Designing a minibinder against an XRE-family antidote protein

The surface covered by the binder combines helices and loops, with charged side chains lying beside hydrophobic ones. It belongs to the plasmid maintenance system antidote protein (XRE family) of Paludibacter propionicigenes, and the sequence used may be one domain of that protein. The binder has 68 residues and meets the target with its first and third helices.

Target sequence: METFANNIIPFSPTHSGEILRDEIEFINISQRKLATQMGVSYTALNEILNLKRSVSVEFALRVEAVLGLEAEMLMNMQSRYNIQIARTDKTSMQQINRIDSVI

Starting binder: SALLRMRNRNAPYLKQLVEEYEKTNPEIAERAKRILEIFEKLVEKGKVSQEERRQAISDLSKLQELTQ

This is the structural model for those sequences.
Amino acid sequence: METFANNIIPFSPTHSGEILRDEIEFINISQRKLATQMGVSYTALNEILNLKRSVSVEFALRVEAVLGLEAEMLMNMQSRYNIQIARTDKTSMQQINRIDSVI
Amino acid sequence: SALLRMRNRNAPYLKQLVEEYEKTNPEIAERAKRILEIFEKLVEKGKVSQEERRQAISDLSKLQELTQ
């Protein structure tokens, strides 16, 4: 059974594209129509929905304007996901782990 | 769905948040309880409303801030 020990991560973060994919399915809008209404390229939307591209601040604000999902919520979830993925990348973490703390 | 995957990944931790914070930080415990109730409805009924889905996601995002 898992506990709240100091080294336990309490949540497994979700890429914000998964949230957007569920919303698109609910309202039954095509990716091309949504991209047009958001004023973004189809490629940018498709890559985010397939978890290949991070949600940016401008993209999140456009989602908020069109769908009412709060941009701050989307960015918070995306940032947590991005950090988790980076921490599991062995090559990146090897270089980072060599850095000495100044505190 | 994203909500079902969130349930599968996070339900045990949410239960621990309720137990750990119920007396010391009621906001954390109440948000965790609310998410778990929505997860139970999802499993029992197979679906939840758009409002319930958005509430659970918002609560999860806020819990990540409160427990960082």

Nothing here is measured in a laboratory: every structure and every outcome is a computed prediction. Each round edits the best design so far, which is initially the starting binder.

Round 1. The edit is Ser61→Trp in helix 3, where the serine rests against target Met77. On a quick computational pass, it seems to hurt binding. The tryptophan reaches target Glu72, Met73 and Asn76, hydrogen bonding to Asn76, but leaves Met77, and binder Tyr13 loses target Ile8. The ring may be too bulky to fit without shifting the binder. Ser61 stays.

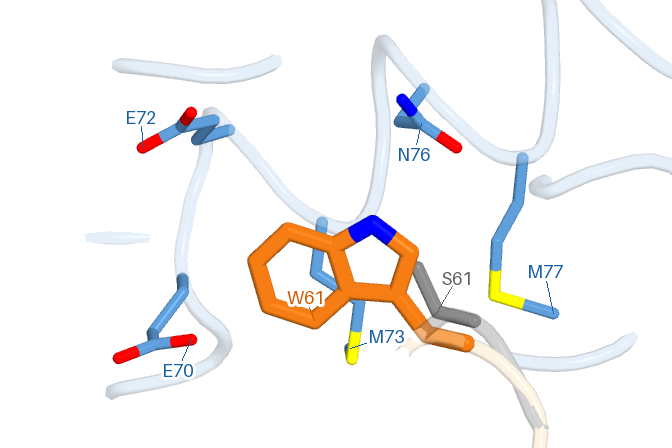
Ser61→Trp near target Glu72, Met73, Asn76 and Met77, with the old side chain gray, the new one orange and target residues blue. These views use one predicted model apiece and draw its polar contacts as dashes; some don't hold up in repeat predictions, and the text doesn't count them.

Round 2. Arg9→Gln + Gln50→Glu edits both helices. In helix 1, Arg9 touches target Ser12 and hydrogen bonds to Thr14; in helix 3, Gln50 hydrogen bonds to target Glu23 and lies against Phe26. Against the best design so far, the pair is predicted to make a poorer binder. Gln9 bonds to Ser12 instead of Thr14, while Glu50 keeps Phe26 but puts a negative charge beside Glu23. Repulsion is plausible, though the two effects cannot be separated. Both edits are dropped.

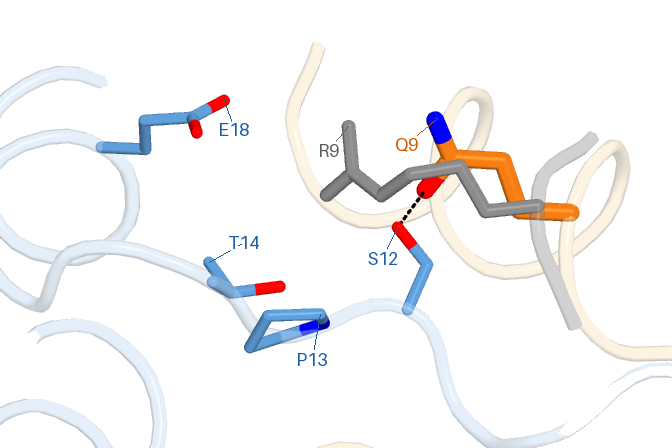
Arg9→Gln with target Ser12, Pro13, Thr14 and Glu18.

Round 3. Ala2→Met lengthens a residue at the start of helix 1 that touches target Glu18 and hydrogen bonds to Asp22 through its backbone. One would expect the variant to bind more weakly. Its placement is too uncertain to read contacts from, so crowding at this close approach is only a guess. Ala2 stays.

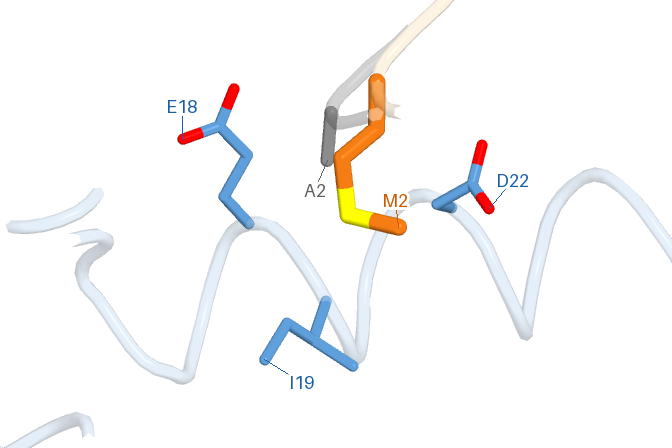
Ala2→Met with target Glu18, Ile19 and Asp22.

Round 4. Arg5→Leu replaces a helix 1 residue that forms a salt bridge with target Glu18. The computed outcome is negative for binding. Leucine only grazes Glu18, and binder Arg9 loses its hydrogen bond to target Thr14, although binder Ser61 gains target Met73. A hydrocarbon side chain is probably a poor partner for the carboxylate, and the edit is discarded.

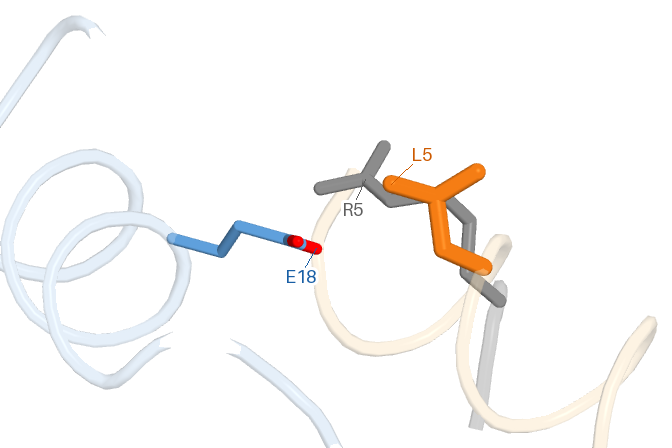
Arg5→Leu beside target Glu18.

Round 5. Ser1→Arg alters the binder's first residue, which sits just before helix 1 and hardly reaches target Asp22. By prediction, the variant should bind less tightly than the best design so far. A positive charge near an acid looks attractive, but the model yields no reliable arrangement, and the loss goes unexplained. Ser1 stays.

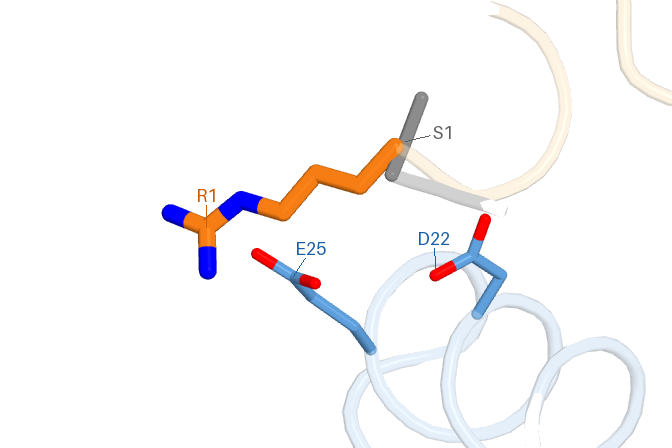
Ser1→Arg with target Asp22 and Glu25.

Round 6. Leu63→Met changes a helix 3 residue that lies against Phe11 in a target loop. In the computational screen, it is predicted to leave binding about unchanged. The methionine makes no persistent contact with the target, which suggests that this position's contact with Phe11 contributes little. Leu63 is retained.

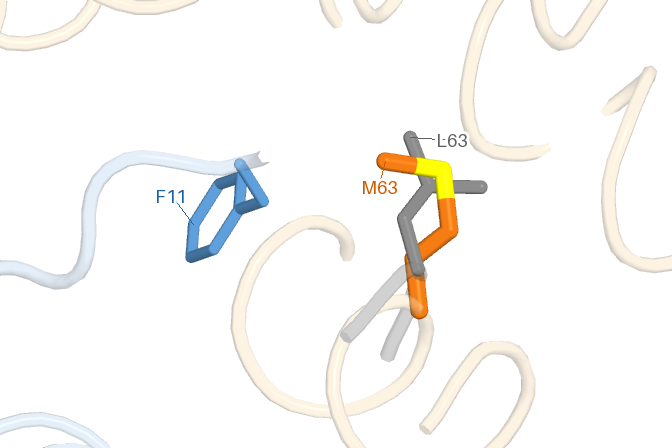
Leu63→Met near target Phe11.

Round 7. Leu3→Arg + Asn10→Ser makes two changes in helix 1. Leu3 just brushes target Asp22, while Asn10 touches target Phe11 and Ser12 and hydrogen bonds to the Ser12 backbone. A first computed look suggests that the pair hurts binding badly. Serine may be too short to reach the loop, or arginine may be unwelcome, but the complex is too uncertain to tell. Neither is kept.

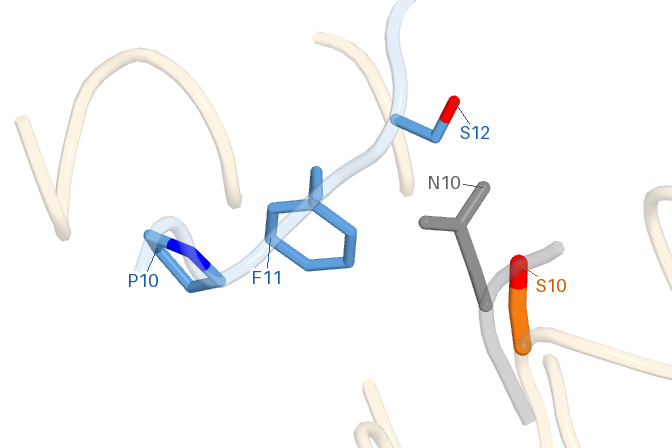
Asn10→Ser, with the variant laid onto the earlier design's pose, near target Pro10, Phe11 and Ser12.

Round 8. Leu63→Tyr returns to the leucine against target Phe11. Compared with the best design so far, the result is predicted to be a poorer binder. Tyrosine keeps Phe11, binder Thr67 joins it there, and binder Ser61 gains target Met73, but binder Tyr13 loses target Ile8. Since methionine gives up Phe11 at no clear cost, the trouble may be the rigid ring's bulk disturbing the fit nearby. Leu63 stays.

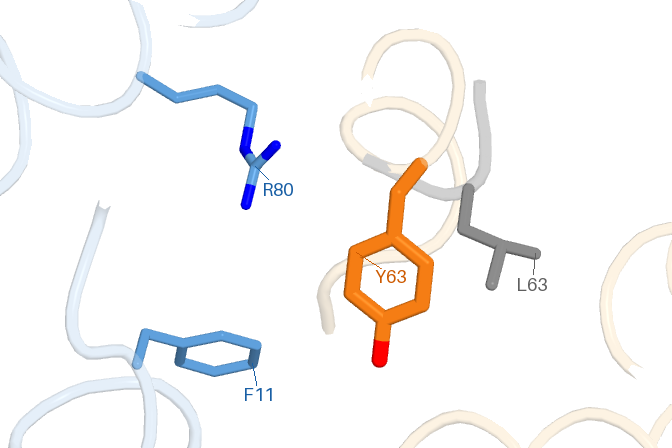
Leu63→Tyr with target Phe11 and Arg80.

Round 9. Met6→Ile edits a helix 1 residue nestled against target Thr14 and Ile19. This variant is expected to bind more tightly. Isoleucine keeps only Thr14, and the start of the helix changes partners. Binder Ala2 moves from target Glu18 and Asp22 to Arg21 and Glu25, while binder Arg5 loses its Glu18 salt bridge and approaches the like-charged Arg21. The compact, branched side chain may let the helix settle better, though these contacts do not clearly explain the gain. Ile6 is carried forward.

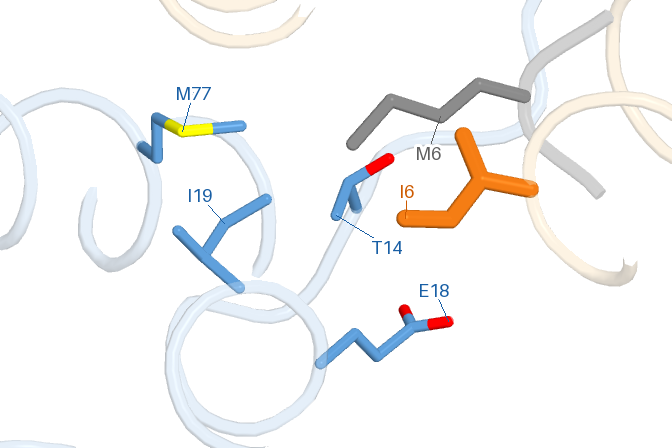
Met6→Ile with target Thr14, Glu18, Ile19 and Met77.

Round 10. Ile57→Leu reshapes the helix 3 side chain that sits on target Ile19 and Met73. The computed outcome is essentially flat for binding. Leucine keeps both and adds target Met77; binder Ala2 and Arg5 return to target Glu18, and binder Glu20 meets target Phe4. This hydrophobic patch apparently accepts either isomer. Ile57 remains.

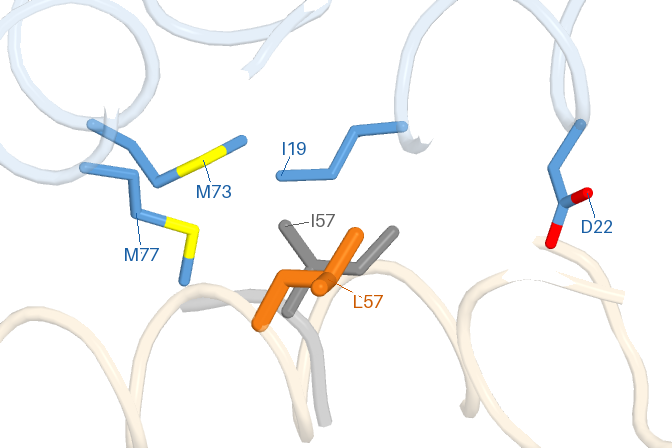
Ile57→Leu with target Ile19, Asp22, Met73 and Met77.

Round 11. Ile6→Phe puts a ring where isoleucine touches target Thr14. According to the model, the variant should bind far less tightly than the best design so far. Phenylalanine scarcely meets Thr14, binder Ala2 loses target Arg21 and Glu25, and binder Gln64 loses its hydrogen bond to the Thr14 backbone. With isoleucine ahead of both methionine and phenylalanine, this site seems to prefer a compact side chain. Ile6 stays.

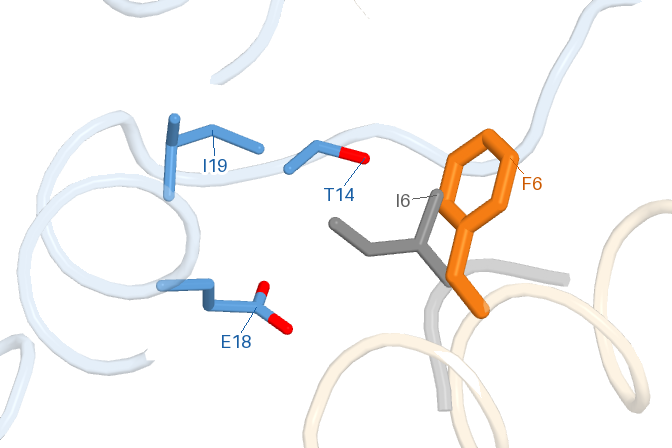
Ile6→Phe with target Thr14, Glu18 and Ile19.

Round 12. Leu3→Phe + Gln64→Glu edits opposite ends of the binder. Leu3 has only a glancing contact with target Asp22, while Gln64, in helix 3, touches target Phe11 and hydrogen bonds to the Thr14 backbone. The screen predicts that the pair strengthens binding greatly. Phe3 lies against Asp22, and Glu64 hydrogen bonds to Thr14 and forms a salt bridge with target Arg80. Binder Ser61 also gains hydrogen bonds to Arg80, while binder Ile6 leaves Thr14 and binder Arg9 and Asn10 lose hydrogen bonds to target Ser12. Charge pairing and fuller packing could both help, and neither edit can be credited alone. Both are carried forward.

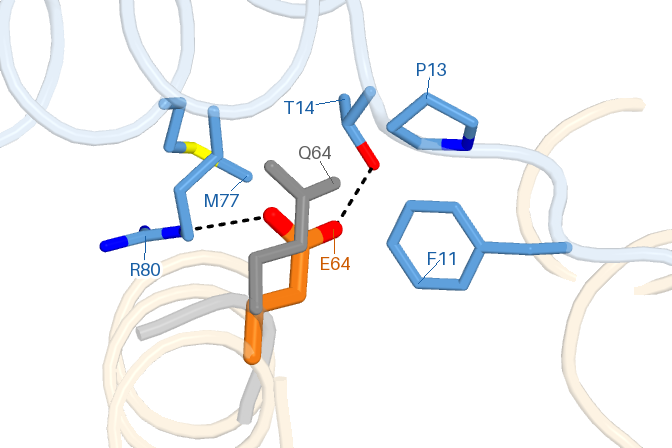
Gln64→Glu with target Phe11, Pro13, Thr14, Met77 and Arg80.

Round 13. Asn10→Gln extends a helix 1 residue that now has no lasting target contact. On a quick computational pass, it seems roughly neutral for binding. Glutamine reaches the backbone of target Ser12, binder Arg9 regains a hydrogen bond to Ser12, and binder Gln68 touches target Arg80. Such hydrogen bonds may do little more than replace those to water. Asn10 stays.

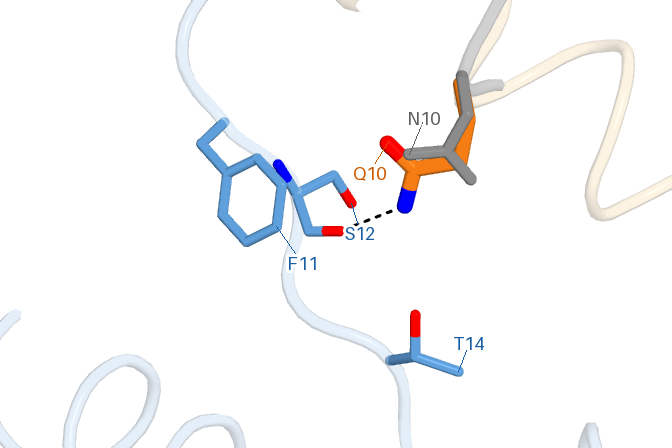
Asn10→Gln with target Phe11, Ser12 and Thr14.

Round 14. Arg53→Lys changes a helix 3 residue that now forms a salt bridge with target Asp22 and lies against Phe26. The edit is predicted to leave a much poorer binder than the best design so far. Lysine preserves the salt bridge but loses Phe26, and binder Glu64 loses a hydrogen bond to target Thr14, despite new contacts with target Asn7 and Ile9 from helix 1. Charge alone seems insufficient: arginine's longer reach and flat guanidinium group probably let it serve both the acid and the ring. Arg53 stays.

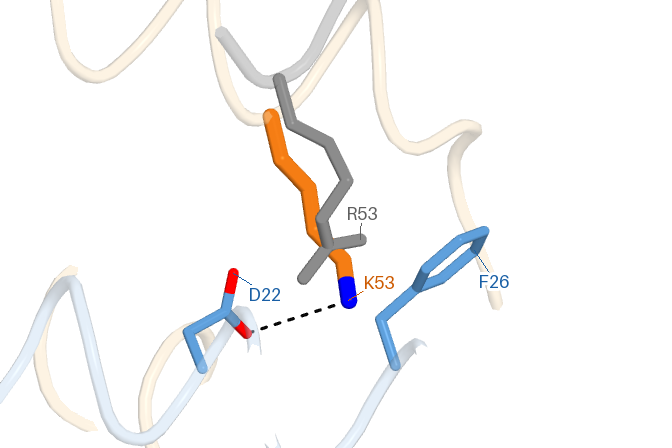
Arg53→Lys with target Asp22 and Phe26.

Round 15. Arg9→Gln now comes alone, in a design where the arginine touches target Ser12 and forms a salt bridge with Glu18. One would expect this variant to bind much more weakly. Glutamine hydrogen bonds to Ser12 but gives up the salt bridge, and binder Ala2 slips from target Arg21 and Glu25 back to Glu18 and Asp22. The long, charged side chain probably helps hold helix 1 in place, which is also consistent with round 2. Arg9 stays.

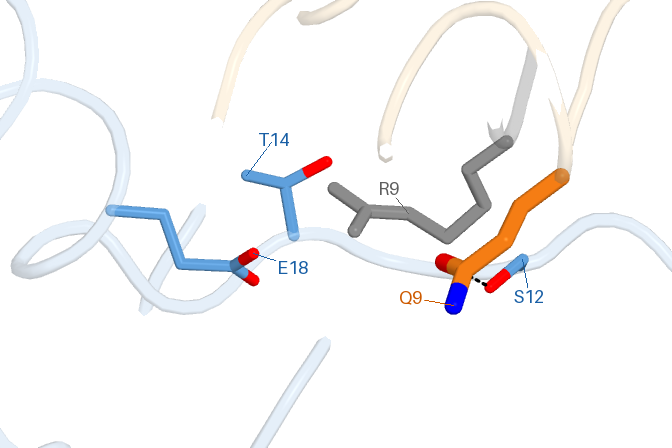
Arg9→Gln with target Ser12, Thr14 and Glu18.

Round 16. Ser61→Asp replaces a serine that now touches target Met73 and Met77 and hydrogen bonds to Arg80 through both side chain and backbone. Computed against the best design so far, the outcome is positive for binding. Aspartate keeps both methionines and the backbone bond, and turns the side-chain interaction with Arg80 into a salt bridge. Unlike tryptophan, it is probably small enough to preserve the fit while adding a complementary charge. Asp61 is kept.

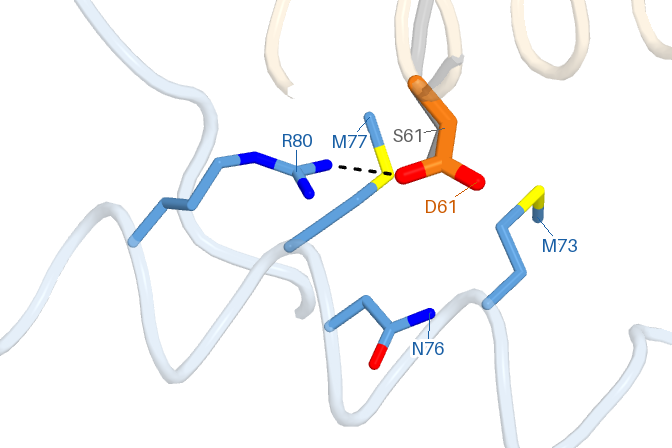
Ser61→Asp with target Met73, Asn76, Met77 and Arg80.

The best design overall carries Leu3→Phe + Met6→Ile + Ser61→Asp + Gln64→Glu. It is predicted to bind far better than the starting binder, and its interface is modelled with confidence.

Final binder: SAFLRIRNRNAPYLKQLVEEYEKTNPEIAERAKRILEIFEKLVEKGKVSQEERRQAISDLDKLEELTQ

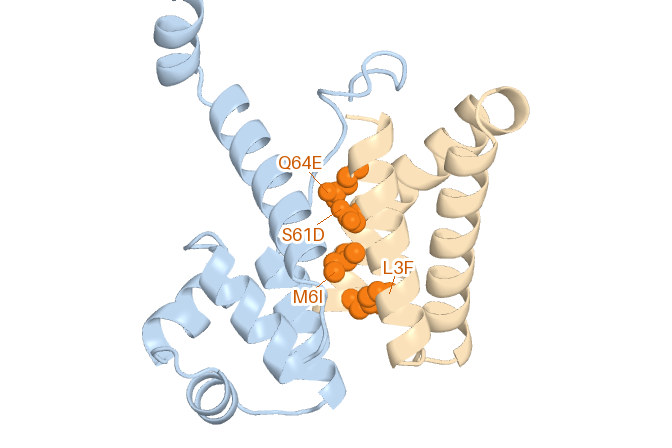
The whole final complex, with the target pale blue, the binder pale orange and the side chains that differ from the start as orange spheres.

For this target, the predictions favor matching charges around a modest hydrophobic center. The target's acidic stretch suits arginines: binder Arg9 pairs with Glu18, and binder Arg53 with Asp22 while covering Phe26. Binder Arg54 pairs with target Glu23, although it is never varied. Target Arg80 suits acids, namely a small one at binder position 61 and, less certainly because it arrives with Phe3, a glutamate at 64. Between these regions, isoleucine or leucine at binder position 57 covers target Ile19 and Met73. Helix 1 fares best with alanine at 2 and isoleucine at 6, and accommodates phenylalanine at 3.

The predictions disfavor large aromatic rings at binder positions 6, 61 and 63, longer side chains at 1 and 2, and the replacements tried for the arginines at 5, 9 and 53, even when the charge is kept. An acid at position 50, facing target Glu23, is also suspect. Extra contacts alone are no guide, since several variants gain them without any predicted benefit.